Researcher: The target is a DUF3237 domain containing protein from leotiomyceta.

Target sequence: MAQHAPAPPTMTLIYSMEAKLGERFSLGSVPSGEERIVIPIVGGTFKGPRLSGKVLNLGADWRLTDAQGAIRPDARYNIQTDDGSFIYVMTEGLPPGPDGRTMLRGKFETSTNGTAAWLNDVAAVGVLTRNGTESVLIDMWQATPGL

Starting minibinder: SITLKDVIKQIRKTKKMLQDASWRLAKALRNGDKAESKKAEDEVSALMDLLAELEQLAREMMAEQ

Here is the predicted structure of the unmutated complex.
Amino acid sequence: MAQHAPAPPTMTLIYSMEAKLGERFSLGSVPSGEERIVIPIVGGTFKGPRLSGKVLNLGADWRLTDAQGAIRPDARYNIQTDDGSFIYVMTEGLPPGPDGRTMLRGKFETSTNGTAAWLNDVAAVGVLTRNGTESVLIDMWQATPGL
Amino acid sequence: SITLKDVIKQIRKTKKMLQDASWRLAKALRNGDKAESKKAEDEVSALMDLLAELEQLAREMMAEQ
Repeated sequence: MAQHAPAPPTMTLIYSMEAKLGERFSLGSVPSGEERIVIPIVGGTFKGPRLSGKVLNLGADWRLTDAQGAIRPDARYNIQTDDGSFIYVMTEGLPPGPDGRTMLRGKFETSTNGTAAWLNDVAAVGVLTRNGTESVLIDMWQATPGL
Repeated sequence: SITLKDVIKQIRKTKKMLQDASWRLAKALRNGDKAESKKAEDEVSALMDLLAELEQLAREMMAEQ
């Protein structure tokens, strides 16, 4: 068995989410020359093999649009599991690909004493798809070393 | 008799099955297919439990060497 043979990570589902969006507003051009747009995250649900629950009405995507029109989402929001655990979710997005999907770098923070504590130590990537104008669909995947 | 090599082989197989079941779960959830979602969710949960057991066994066997 090769100890250091390269292999792609194993990807397993953390959850599938629908996040509901509120009315966006723009700050206009900020000192970097980019446009900052704020899109409230106002609700939704998520379901996965080890956790399910709701998206709380506290958070937003503070996205940037650069001079070339490239959009980079930057979201921070909160979710709550059915058993009551609160989880802080942070994502940074890349410009959407040709098929309109957005890759997200994901990070979680939650109590070390709760049933979701394992999320503090996951490497996560998300795939975001628009669902009309009022919500987005996000599949969040955990990456672990491949064999 | 079971060897460390055997356990590592089973870990590799279990990870592949887990990734496949995760893909089926994600598709079933997106499509609203409740029967397939439940089936895939149960499979993912069982494979996660099996993987945890195999990984613990491997750690114990490595500590004995």

All structures and binding effects here are predicted, not measured.

The first trial makes S22N, W23Y and L25A in binder helix 1. Ser22 meets target Thr12 and Leu13, hydrogen-bonding to the latter's backbone, Trp23 grazes Trp141, and Leu25 lies against Leu13 and Pro49. True or false: these mutations would cost binding.

Modeller: True, predicted binding falls sharply, with no reliable placement on the target. Asn may crowd the serine's site, while Ala gives up hydrophobic surface.

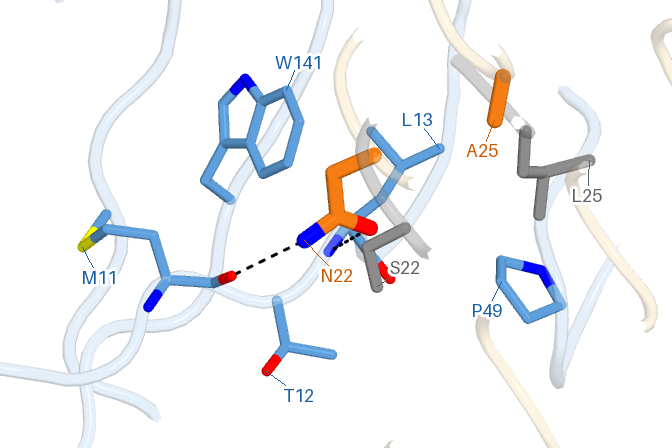
S22N and L25A near target Leu13 and Pro49, with old side chains gray, new ones orange and target residues blue. Dashes in these pictures mark polar contacts in a single prediction; only those that persist from model to model count as bonds in the text.

Researcher: Is binding lower or higher after K15V and S22H? Binder Lys15 touches target Leu147 and hydrogen-bonds to the Pro145 backbone, while Ser22 bonds to Leu13.

Modeller: Much lower in the prediction, and the binding mode is uncertain. Valine's side chain cannot hydrogen-bond, and histidine may be too bulky so near the target's strand.

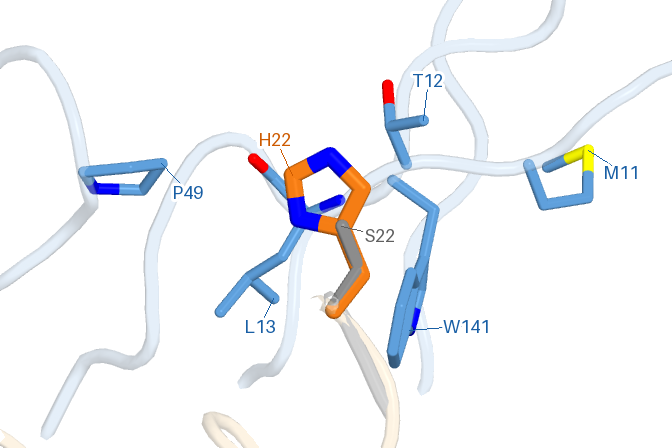
S22H, overlaid on the earlier design's pose, near target Thr12 and Leu13.

Researcher: In helix 2, Ser45 brushes target Pro49 and Ala58 has no lasting contact. Do S45V and A58R reduce affinity?

Modeller: No, they raise predicted affinity, making this the current lead. Val45 settles against Pro49, Arg58 just reaches Leu147, and binder Lys15 trades its Leu147 contact for Thr10. Valine plausibly suits proline's nonpolar ring, though neither mutation is tested alone.

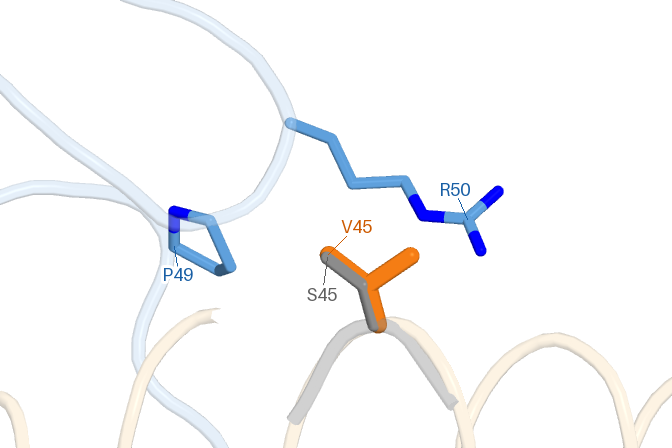
S45V beside target Pro49 and Arg50.

Researcher: Binder Arg12 rests on target Leu147, Gln19 touches Met11 and bonds to its backbone, and Ala26 sits against Leu13 and Trp141. Is the R12Q, Q19S, A26P variant a weaker or stronger partner?

Modeller: Far weaker, the model suggests, with no dependable pose. Proline probably distorts helix 1, and serine may fall short of Met11.

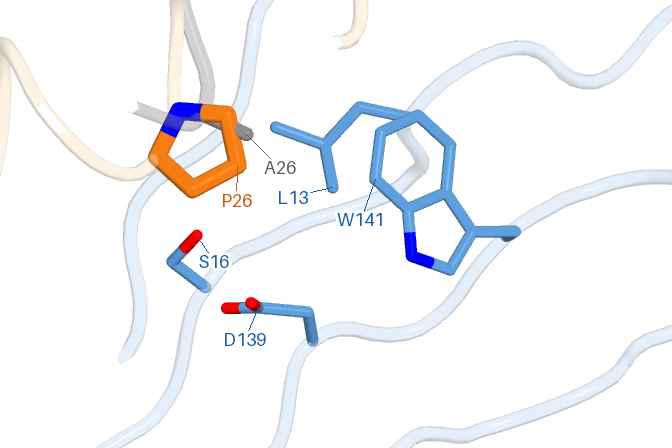
A26P near target Leu13 and Trp141.

Researcher: Binder Gln19 holds that Met11 backbone bond, and Arg30 contacts target Leu137 and forms a salt bridge with Asp139. True or false: Q19V with R30Q would cost binding.

Modeller: True, the predicted loss is large and the docking unresolved. Valine lacks the amide and glutamine the charge, so two polar anchors probably go together.

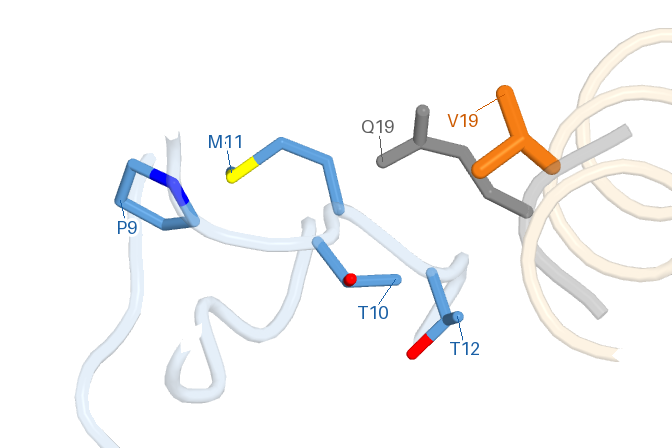
Q19V near target Thr10 and Met11.

Researcher: Binder Leu18 touches target Thr12, Ala26 touches Leu13 and Trp141, and Leu29 touches Ser16 and Lys47. Is binding lower or higher after L18E, A26S and L29T?

Modeller: Neither; predicted binding is essentially the same, and the current lead stays. Glu18 still meets Thr12, and Ser26 keeps alanine's contacts while hydrogen-bonding to Asp139. Thr29 only skims Ser16, so gains and losses may cancel.

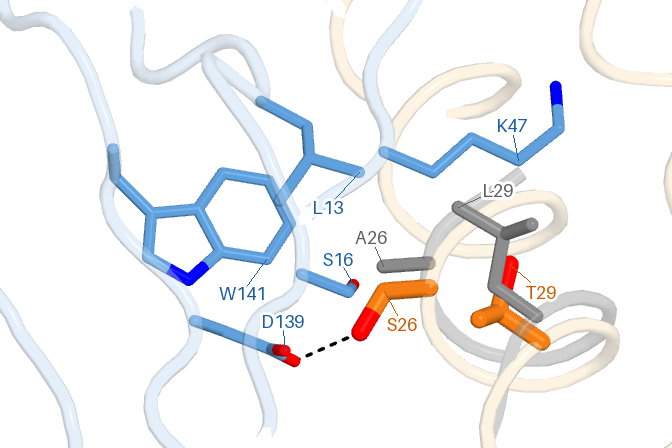
A26S and L29T among target Leu13, Ser16, Lys47, Asp139 and Trp141.

Researcher: Do L25F, R30Q and E41W reduce affinity? Binder Leu25 covers target Leu13 and Pro49, while Arg30 and Glu41 form salt bridges with Asp139 and Lys47.

Modeller: Yes, predicted affinity drops steeply, and no convincing complex emerges. Both charge pairs are removed, and the aromatic rings may not fit.

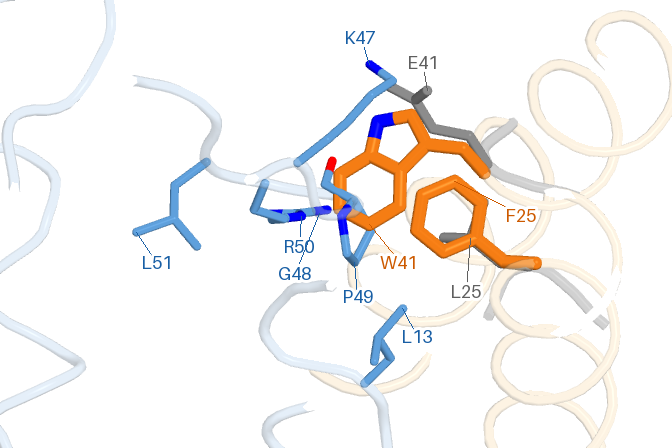
E41W and L25F, overlaid on the earlier design's pose, near target Leu13, Lys47 and Pro49.

Researcher: Binder Leu18 meets target Thr12, Ala26 meets Leu13 and Trp141, and Val44 meets Pro49. Is the L18A, A26I, V44Q variant weaker or stronger?

Modeller: Much weaker, by prediction, with its position unclear. Isoleucine may overfill alanine's space, while the other mutations reduce hydrophobic cover.

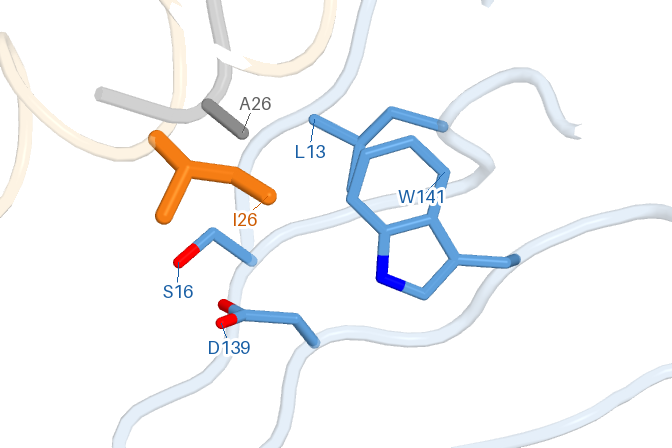
A26I near target Leu13 and Trp141.

Researcher: True or false: A26N with R30L would cost binding. Binder Ala26 adjoins target Leu13 and Trp141, and Arg30 engages Leu137 and Asp139.

Modeller: True, much of the predicted binding is lost. Asn26 keeps both contacts and adds hydrogen bonds to Ser16 and Asp139, but Leu30 hardly reaches Asp139. The new bonds apparently cannot replace the salt bridge, though Asn26 could carry its own cost.

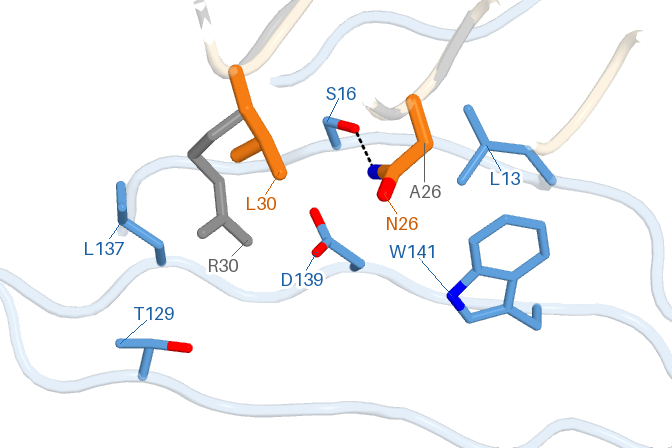
A26N and R30L near target Ser16, Leu137, Asp139 and Trp141.

Researcher: Binder Leu25 lies against target Leu13 and Pro49, and Met48 against Arg50. Is binding lower or higher after L25V and M48D?

Modeller: Lower, as modelled. Val25 keeps both neighbours, but Asp48 scarcely touches Arg50 despite its opposite charge. Shorter side chains probably fill the interface less well, and both favor helices less.

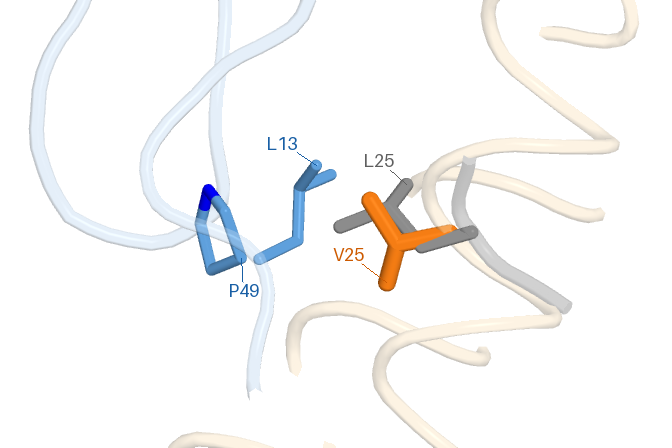
L25V beside target Leu13 and Pro49.

Researcher: Do I8E, K15Q and W23Y reduce affinity? Binder Ile8 grazes target Leu147, Lys15 touches Thr10 and bonds to the Pro145 backbone, and Trp23 brushes Trp141.

Modeller: No, predicted affinity rises, and this becomes the current lead. Gln15 keeps lysine's contacts and adds a backbone hydrogen bond to Leu147. Glu8 and binder Arg58 now lie against Leu147, while Tyr23 remains marginal. A better grip on the target's tail may explain the gain, which belongs to the trio.

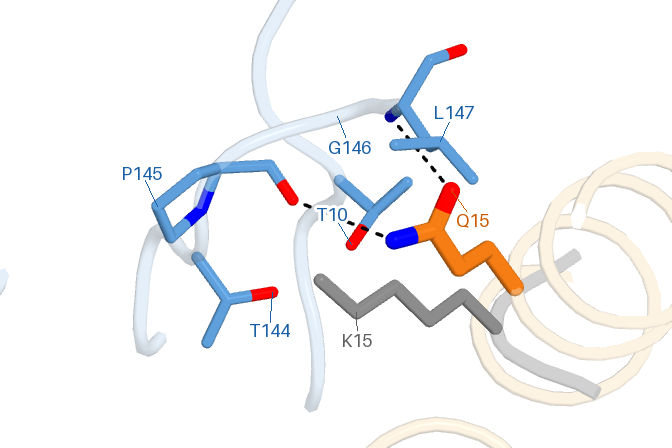
K15Q near target Thr10, Pro145 and Leu147.

Researcher: In helix 2, Lys34 has no regular target contact and Met48 leans on target Arg50. Is the K34E, M48Q variant weaker or stronger?

Modeller: Apparently neither, in the prediction, so it is not kept. Glu34 stays clear, Gln48 touches and hydrogen-bonds to Arg50, and binder Asp49 gains a salt bridge there. These bonds may merely replace bonds to water.

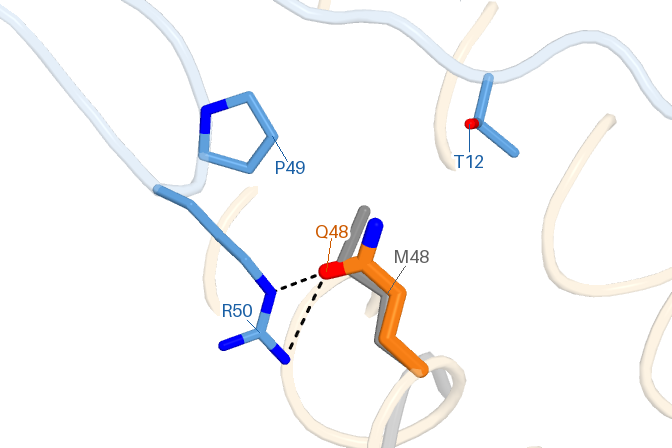
M48Q near target Pro49 and Arg50.

Researcher: Binder Gln15 touches target Thr10 and bonds to the Pro145 and Leu147 backbones, Leu18 meets Thr12, and Ala26 meets Leu13 and Trp141. True or false: Q15G, L18F and A26S would cost binding.

Modeller: True, predicted binding falls heavily, without a trustworthy pose. Ser26 is tolerated in an earlier combination, so suspicion falls on glycine, which removes the amide and loosens helices, or on the bulky phenylalanine.

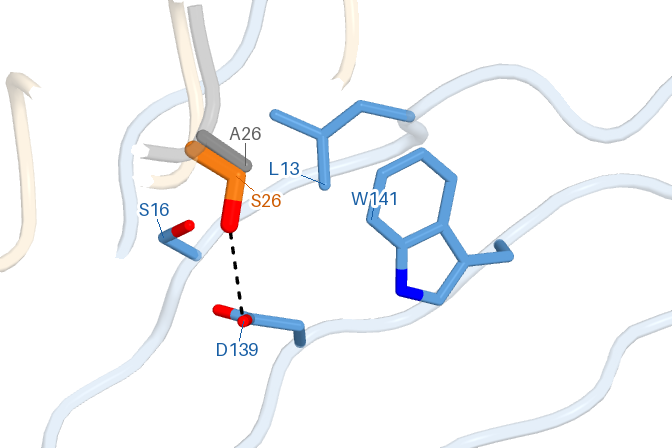
A26S near target Leu13, Asp139 and Trp141.

Researcher: Is binding lower or higher after A35K and M48Q? Binder Ala35 makes no persistent contact, and Met48 rests on target Arg50.

Modeller: Neither; computed binding is about level, leaving the current lead in place. Lys35 stays off the target and Gln48 again touches and bonds to Arg50, suggesting that glutamine is long enough to stand in for methionine.

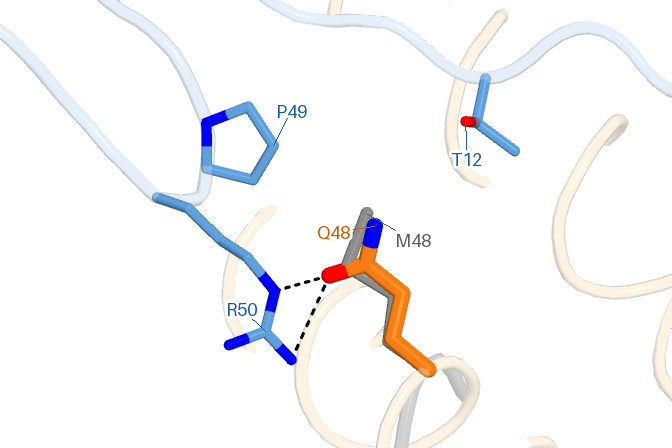
M48Q beside target Thr12, Pro49 and Arg50.

Researcher: Binder Glu8 contacts target Leu147, while Gln19 contacts Thr10 and Met11 and bonds to the Met11 backbone. Do E8Y and Q19N reduce affinity?

Modeller: Yes, greatly, according to the model. Tyr8 only brushes Leu147. Asn19 keeps the hydrogen bond but loses the close fit against Thr10 and Met11, suggesting that length matters alongside the amide.

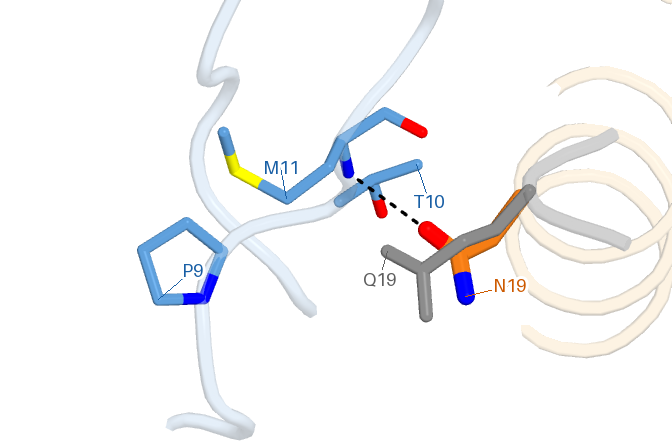
Q19N near target Thr10 and Met11.

Researcher: Binder Glu8 lies against target Leu147, and Gln15 touches Thr10 and bonds to the Pro145 and Leu147 backbones. Is the E8G, Q15D variant weaker or stronger?

Modeller: Far weaker, the prediction says. Gly8 loses contact. Asp15 touches Thr10 and Leu147 and hydrogen-bonds to Thr10, but both backbone bonds vanish, plausibly because aspartate cannot donate to carbonyls. Binder Gln19 also releases Met11, hinting that the helix shifts.

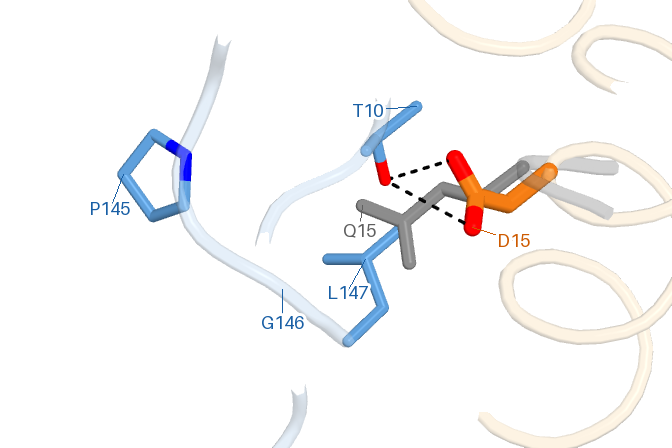
Q15D near target Thr10, Pro145 and Leu147.

Researcher: Which design is best overall, and what does this target want?

Modeller: The current lead, carrying I8E, K15Q, W23Y, S45V and A58R, is predicted to bind far better than the start, with a confidently modelled interface.

Final sequence: SITLKDVEKQIRKTQKMLQDASYRLAKALRNGDKAESKKAEDEVVALMDLLAELEQLRREMMAEQ

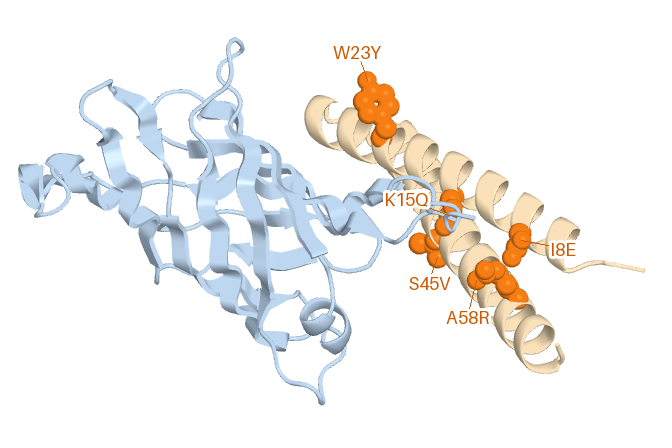
The final complex, with the target pale blue, the binder pale orange and side chains that differ from the start as orange spheres.

Modeller: The predictions favor a helix that hydrogen-bonds to the target's backbone: binder Gln15 to Pro145 and Leu147, Gln19 to Met11, and a small Ser22 to Leu13. They favor a small residue at binder position 26, beside target Leu13 and Trp141, and Leu25, Val44 and Val45 around target Pro49. Binder Arg30 and Glu41 supply opposite charges for target Asp139 and Lys47, while Glu8, Ile11, Arg12 and Arg58 surround target Leu147. Binder position 48 accepts methionine or glutamine.

Since every trial combines mutations, the cautions are inferences: avoid bulk at binder positions 22 and 26, shorter side chains at 15 and 19, loss of Arg30, and proline or glycine in helix 1. Extra hydrogen bonds alone do not guarantee better predicted binding.